# A two-helix minibinder on the loops of a bacterial methyltransferase

The surface this binder covers on its target, a bacterial methyltransferase, is made largely of loops, with short stretches of helix around them. It offers an exposed proline, a phenylalanine and many charged side chains, most of them acidic. All structures and binding effects described here are computed, not measured, and may be mistaken.

Target sequence: MADQDSRAGERYATAQILEYAARIHHPPDPSLERAFEAPRRHGMPEIQVGPSEGRLLELLLRLAGAHKVVEVGTLAGYSALWIARALPPHGRLWTIEADRDHAAVAQEVFEDAGLRDRVTLIHGDAAEVLPGLAAEGPFCTVFLDADKGRYDVYGRWATANLRPGGLLIGDNAYLFGRLLEESEEARAMRRFHEEMAKSYRSVCVPTPDGLALGIRLDPSP

Starting binder, 66 residues: MFSKEELEEIIRILRARIKFLSELIEYVENSGEPSDDKYRKIRKLKYAQYKIYQAIMKIKRALKKA

Co-folded model of the target and the binder:
């Protein structure tokens, strides 16, 4: 990863280098491959995180010792598999999916991977589900990968419901290159970045779409 | 103002478009193009799927409130 100054504007990650790194660090795994391919098989959008981001999620959760995790945006369950595999035996992932058909696909993916007992799939609009989920908190990690126009709402919920030292992670934090536009979606994403800068020790990791990452600070007196 | 039945049909059309875009992604993946060219084309197609999916979710929220 490099900021503009460290690279002088040059990008080193060619397609060939990315393919090499993925091959070396991500050997084949049938359950993950089936979950990654499930959107295409089921006519769903192919907008799941990439394998490298999935592995990064797993590693971050293992480093943090995460055992109570909330995911906003299940889709077909690919990132949820990475998260669930990082959990200790008694750990739990609550994952929220607004689309009933997507939720059904994700449930099949969890069953196929033998991870149903670690994952609580909640079908519903996350803005409506999250308030009630607070009762299961505080949480160790919150991962956002759903509607980008509500990242500010989900981020504020995370700030209120993460323990100090917990992780907030948001994918697509560059908003597909549109972060600085004057759209409501872009303004919501910028408010999410501002919330992280205020309430977390944070960085936006310069992956292609930006991965926002923050460690929850102790609340100010 | 669209009826409930019209909105549901629009959702079906949009889902069919997402599926069609997946067919195009697969076609590009299997082409003989250089990897960087494939990557750029696939990114555009996936972004189109994202935008269509966001439209579907807006329609579903409207249906829930109706």
């Amino acid at each position: 990863m490099a900021d503009q100054d460290s690279r002088a504007g040059e990008r080193y990650a060619t397609a060939q280098i990315l393919e090499y790194a993925a091959r070396i660090h991500h050997p084949p795994d049938p359950s993950l491959e089936r979950a990654f391919e499930a959107p295409r098989r089921h006519g769903m959008p192919e907008i799941q995180v990439g394998p490298s981001e999935g592995r990064l999620l797993e590693l971050l959760l293992r480093l943090a010792g995460a055992h109570k995790v909330v995911e906003v945006g299940t889709l077909a369950g690919y990132s949820a598999l990475w998260i669930a595999r990082a959990l200790p035996p008694h750990g739990r992932l609550w994952t929220i999916e607004a689309d009933r058909d997507h939720a059904a696909v994700a449930q099949e993916v969890f069953e196929d991977a033998g991870l149903r007992d670690r994952v609580t799939l909640i079908h519903g609009d996350a803005a409506e589900v999250l308030p009630g989920l607070a009762a299961e908190g505080p949480f160790c990690t919150v991962f956002l990968d759903a509607d980008k126009g509500r990242y500010d709402v989900y981020g504020r919920w995370a700030t209120a419901n993460l323990r100090p030292g917990g992780l907030l992670i948001g994918d697509n934090a560059y908003l597909f290159g549109r972060l600085l536009e004057e759209s409501e979606e872009a303004r919501a994403m910028r408010r999410f970045h501002e919330e992280m800068a205020k309430s977390y020790r944070s960085v936006c990791v310069p992956t292609p779409d930006g991965l926002a990452l923050g460690i929850r600070l102790d609340p100010s007196p | 103002m669209f009826s409930k039945e019209e909105l549901e049909e629009i959702i079906r059309i949009l889902r069919a478009r997402i599926k069609f875009l997946s067919e195009l992604i697969e076609y590009v993946e299997n082409s003989g193009e250089p990897s960087d060219d494939k990557y750029r084309k696939i990114r555009k197609l996936k972004y189109a799927q994202y935008k269509i999916y966001q439209a579907i979710m807006k329609i579903k929220r409207a249906l829930k409130k109706a």

Each mutant is made from the current lead and compared with it, beginning with the starting design. Mutations always refer to the binder.

## Around the target's Pro45 loop

The first mutant is R15Q/K46M/Q49I. Arg15 in helix 1 forms salt bridges with target Asp99 and Asp101. In helix 2, Lys46 rests against target Glu46, while Gln49 lies on Pro45 and hydrogen-bonds to the Glu46 backbone. This is a much poorer predicted binder. Gln15 has no lasting contact, Met46 turns to target Phe176, Ile49 only grazes target Ile47, and the binder shifts position. Losing both the charge pairing and the backbone hydrogen bond probably matters, though their shares cannot be separated.

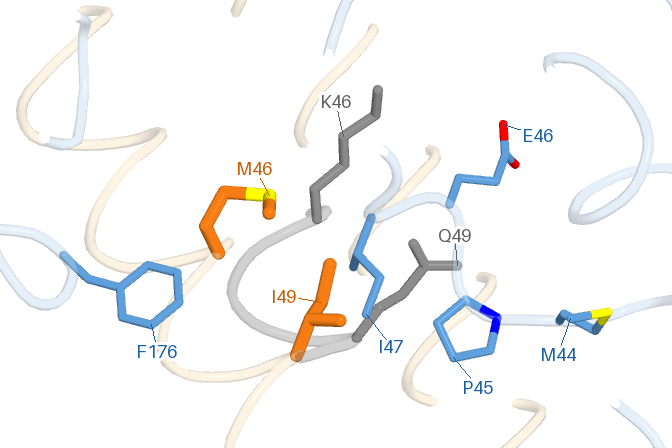
Q49I and K46M beside target Met44, Pro45, Glu46, Ile47 and Phe176, with old side chains gray, new ones orange and target residues blue. Only one of the repeated predictions is pictured each time, with dashes for its possible hydrogen bonds; the description keeps to bonds found in a majority of the models.

Y39V/Q49M changes Tyr39, which has no steady partner, and again replaces Gln49 on the Pro45 loop. It is predicted to weaken binding. Val39 brushes target Ala15, and Met49 fits against target Pro45 and Glu46. Methionine cannot donate the hydrogen bond that glutamine does, which suggests that filling this space is not enough.

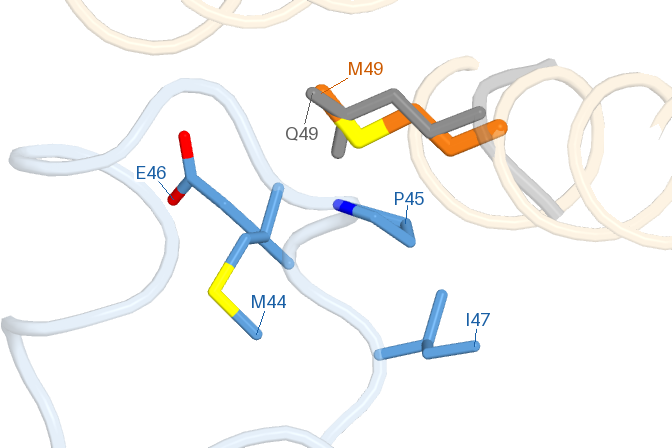
Q49M beside target Met44, Pro45, Glu46 and Ile47.

Y53L/M57L alters neighboring turns of helix 2. Tyr53 contacts target Pro45 and His102 and hydrogen-bonds to Glu97, while Met57 sits on Ala98. The pair is expected to enhance affinity and becomes the current lead. The leucines keep the same packing partners, although the Glu97 hydrogen bond is gone. Compact nonpolar side chains may fit here more easily, but the contacts do not show which mutation helps.

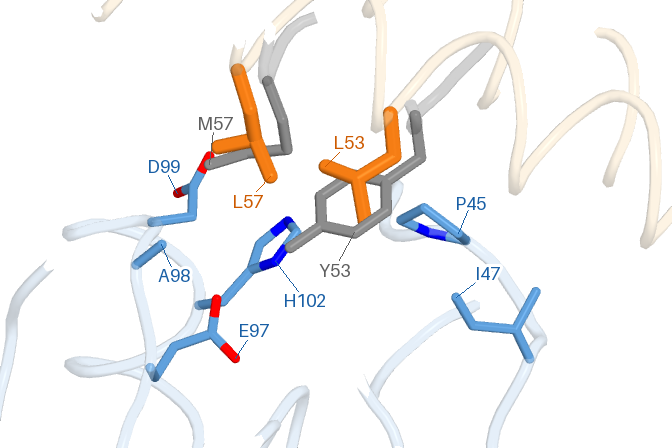
Y53L and M57L with target Pro45, Ile47, Glu97, Ala98, Asp99 and His102.

I18F/S22D/E26D runs along helix 1, where Ile18 covers target Met44 and Pro45, Ser22 hydrogen-bonds to Glu46, and Glu26 just reaches Arg40. The calculation strongly disfavors it. Phe18 retains only Pro45, neither aspartate finds a stable partner, and the binder moves, losing the salt bridge from its Glu29 to target Arg40. Plausibly, the ring is too bulky and Asp22 is repelled by the glutamate that serine bonded to.

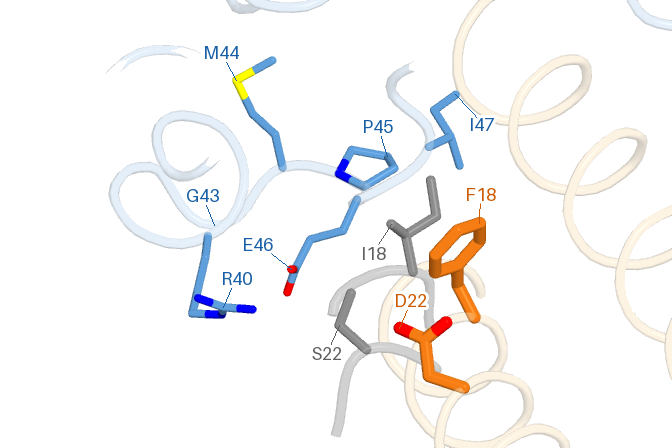
I18F and S22D facing target Arg40, Gly43, Met44, Pro45, Glu46 and Ile47.

In L53T/R61L, the outgoing Leu53 touches target Pro45 and His102, and Arg61 lies close to the similarly charged target Arg150. The result is a poorer predicted binder. Thr53 reaches only Pro45, Leu61 contacts nothing consistently, and binder Lys64 loses its salt bridge to target Glu128. Threonine's smaller nonpolar surface and lower helix propensity may outweigh any relief from repulsion.

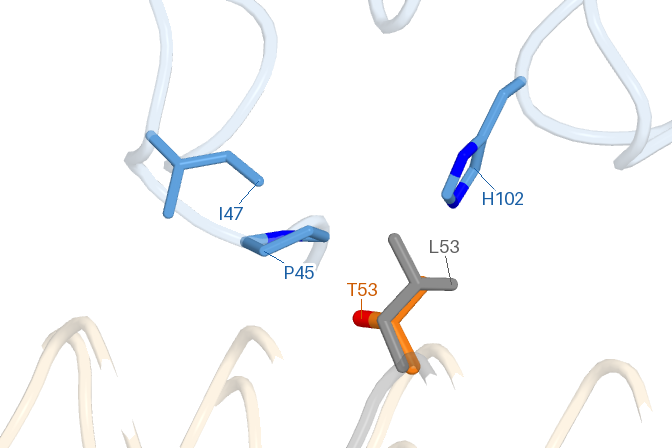
L53T next to target Pro45, Ile47 and His102.

S22R/L53E puts charges in place of Ser22, the partner of target Glu46, and Leu53, which lies against Pro45 and His102. It is predicted to be highly damaging. Arg22 forms a salt bridge with target Glu46 but also approaches Arg40. Glu53 keeps leucine's neighbors while bringing its carboxylate near target Asp99, and binder Ile18 comes off Met44. Each new charge meets a like charge, a likely source of the penalty.

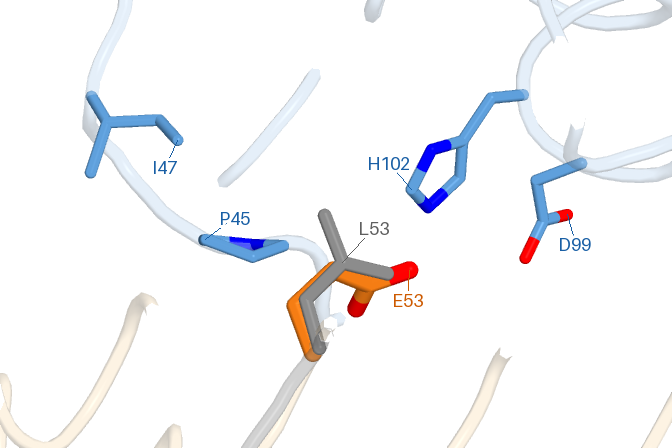
L53E among target Pro45, Ile47, Asp99 and His102.

## The Phe176 patch and the Asp99 edge

S22R/Y50T again removes the serine bonded to target Glu46, this time along with Tyr50. That tyrosine nestles among target Ile47, Lys148 and Phe176, hydrogen-bonding to the Lys148 backbone and to Glu185. The mutant is expected to reduce affinity sharply. No reliable binding arrangement emerges, so new contacts cannot be described. Threonine is probably too short to replace such a well-connected ring, but Arg22 may share the blame.

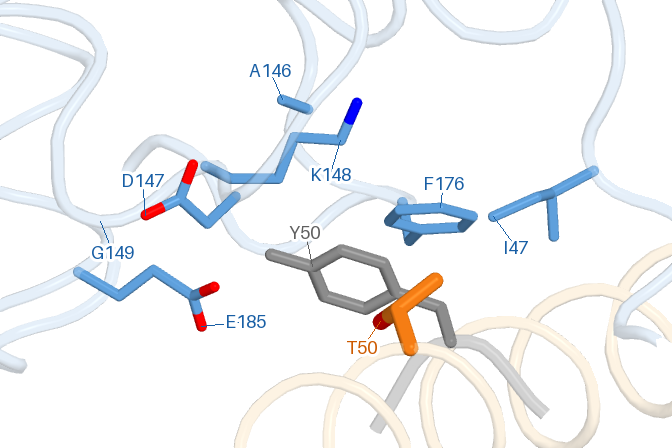
Y50T at the site lined by target Ile47, Ala146, Asp147, Lys148, Gly149, Phe176 and Glu185.

F2Y/Y47I involves Phe2, in a loop with no regular target contact, and Tyr47, which leans on target Phe176 and Arg178 and hydrogen-bonds to the latter. The changes are predicted to be tolerated, with no clear gain, and are not kept. Tyr2 stays unengaged, binder Ile47 touches only Phe176, and the salt bridge from binder Lys51 to target Glu185 disappears. Nonpolar contact with Phe176 seems sufficient at position 47.

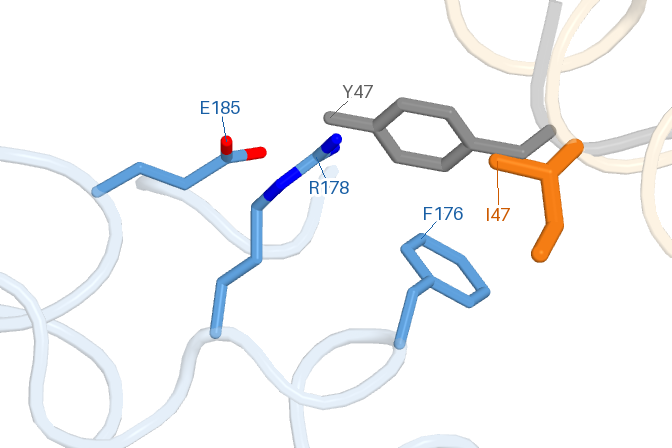
Y47I near target Phe176, Arg178 and Glu185.

R15K/K19A/K60Q alters three basic residues. In the current lead, Arg15 and Lys60 both pair with target Asp99, and Lys19 rests on Gly43. This combination is predicted to strengthen binding and becomes the current lead. Lys15 bridges to both Asp99 and Asp101, Gln60 hydrogen-bonds to Asp99, and Ala19 skims Gly43, while binder Leu53 slips off target His102. Lysine may engage the aspartates better once position 60 is neutral, although no mutation is tested alone.

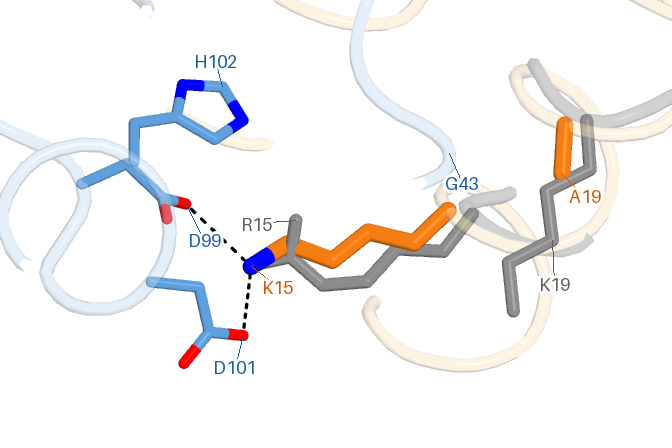
R15K and K19A with target Gly43, Asp99, Asp101 and His102.

Y47I/A48E replaces the tyrosine on target Phe176 and Arg178, plus Ala48, which has no persistent target contact. The calculation is essentially indifferent, and the current lead stays. The isoleucine again holds on to Phe176 alone, and Glu48 finds no partner, so its charge probably faces solvent.

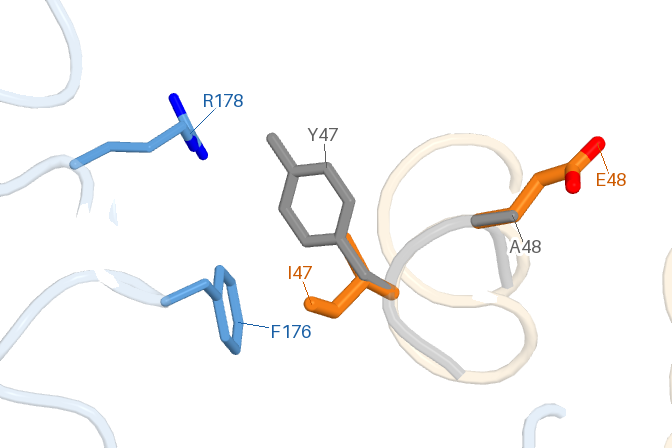
Y47I and A48E, with target Phe176 and Arg178.

Y47I/K65A pairs the same change at the Phe176/Arg178 contact with removal of Lys65, an unengaged residue near the binder's C-terminus. This mutant is neither a better nor a poorer predicted binder and is set aside. Isoleucine retains Phe176, Ala65 remains free, and binder Leu53 regains target His102. The hydrogen bond to Arg178 again looks dispensable.

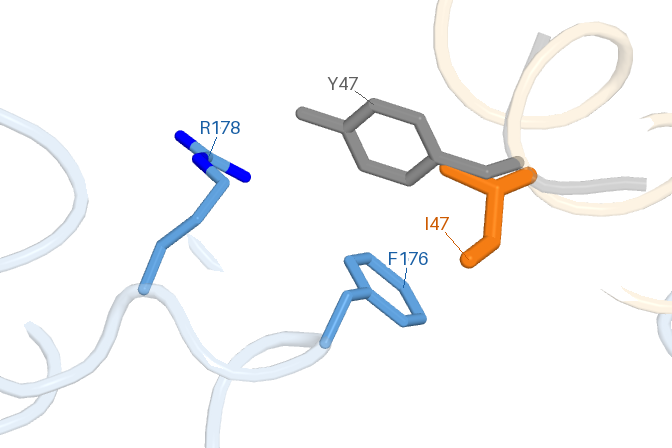
Y47I against target Phe176 and Arg178.

## The Arg40 and Arg178 flanks and the loop between

E26I/K65A/A66L changes Glu26, in marginal contact with target Arg40, and the terminal Lys65 and Ala66, neither steadily touching the target. Affinity is expected to stay about level, so the current lead is retained. Ile26 settles against Arg40, the terminal residues remain uninvolved, and binder Asp36 loses its hydrogen bond to the target Ala15 backbone. Packing against an exposed arginine may simply be worth little.

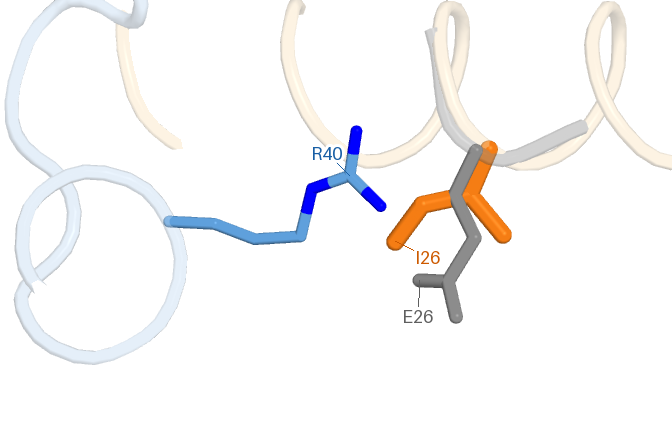
E26I beside target Arg40.

E26I/K51E combines the same mutation near target Arg40 with a charge reversal at Lys51, the salt-bridge partner of target Glu185. It is predicted to be neutral and is not carried forward. Ile26 again contacts Arg40, while Glu51 pairs with target Arg178 despite lying near Glu185. With both charges on offer, position 51 can apparently exchange one partner for the other.

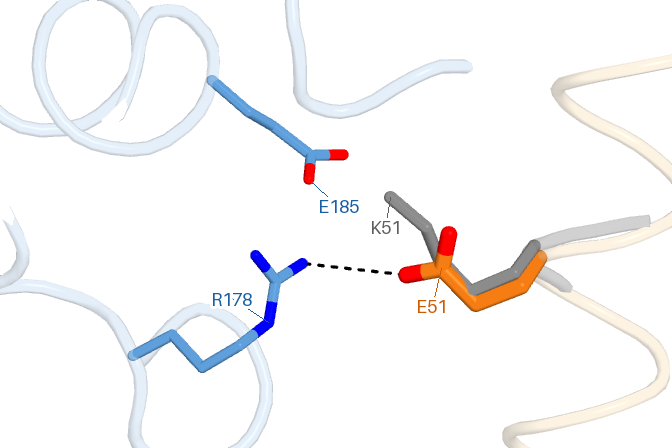
K51E with target Arg178 and Glu185.

Y39Q/Q49N replaces Tyr39, now lightly touching target Ala15, and shortens Gln49, which lies on Pro45 and bonds to the Glu46 backbone. It is predicted to weaken binding greatly. Gln39 has no steady partner, and Asn49 keeps Pro45 but loses the hydrogen bond. Binder Ser22 and Asp36 lose their hydrogen bonds too. Asparagine is probably one methylene too short, and every replacement of Gln49 tried gives up this backbone bond, though always alongside other mutations.

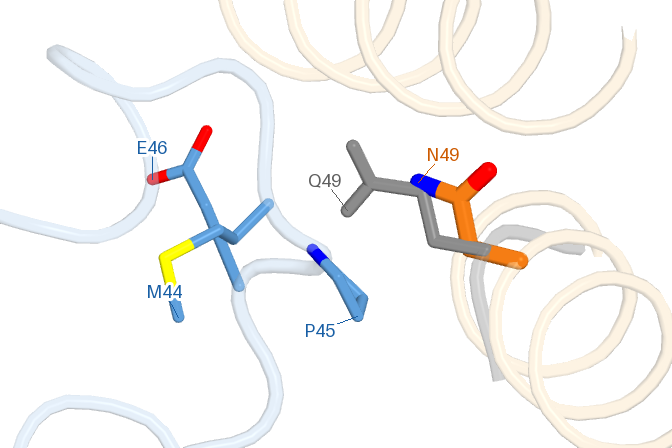
Q49N beside target Met44, Pro45 and Glu46.

Y47I/K51E/I56V changes Tyr47 on target Phe176 and Arg178, Lys51 opposite Glu185, and Ile56, which grazes Asp99. The mutant is predicted to be tolerated without being advantageous, so the current lead stands. The isoleucine contacts Phe176, Glu51 pairs with Arg178, and Val56 grazes Asp99 as before. These positions appear to accept more than one solution.

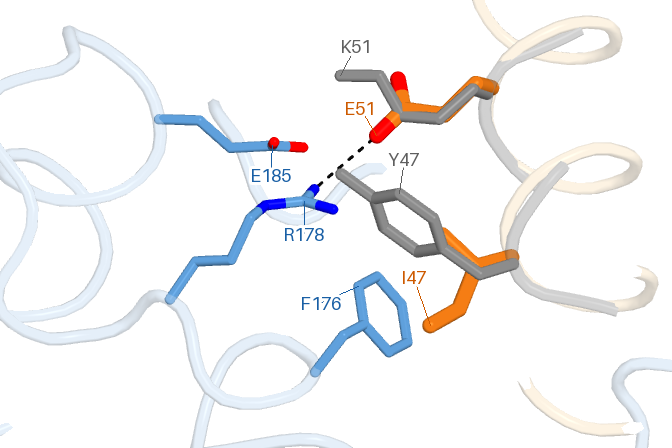
Y47I and K51E with target Phe176, Arg178 and Glu185.

## The interface as a whole

The best design carries R15K/K19A/Y53L/M57L/K60Q. It is a better predicted binder than the starting design, and its interface is modelled with confidence.

Final binder: MFSKEELEEIIRILKARIAFLSELIEYVENSGEPSDDKYRKIRKLKYAQYKILQAILKIQRALKKA

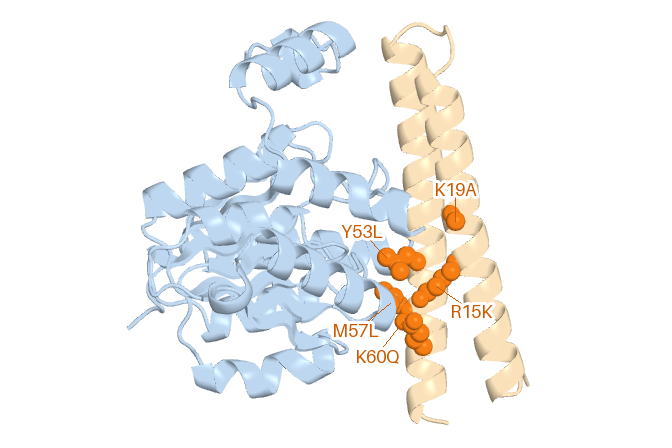
The final complex, with the target pale blue, the binder pale orange and side chains that differ from the start as orange spheres.

The predictions favor a binder that surrounds the target's Pro45 loop with both packing and hydrogen bonds. That means Ile18 on Met44 and Pro45, a small donor such as Ser22 for Glu46, Gln49 reaching the Glu46 backbone, and leucine at 53, which came together with leucine at 57. Tyr50 appears to anchor the neighboring site among target Ile47, Lys148, Phe176 and Glu185. At the acidic edge, the favored arrangement is Lys15 facing Asp99 and Asp101, with Gln60 as a neutral donor and alanine at 19.

There is more freedom at the margins: tyrosine or isoleucine at 47, either charge at 51, glutamate or isoleucine at 26, and the changes tried at the chain ends all leave predicted binding about the same. Since mutations came in groups, the warnings are inferences, but the calculations argue against replacing Gln49, shrinking Tyr50, enlarging Ile18, removing the positive charge at 15, placing a charge at 22, or making position 53 polar or acidic.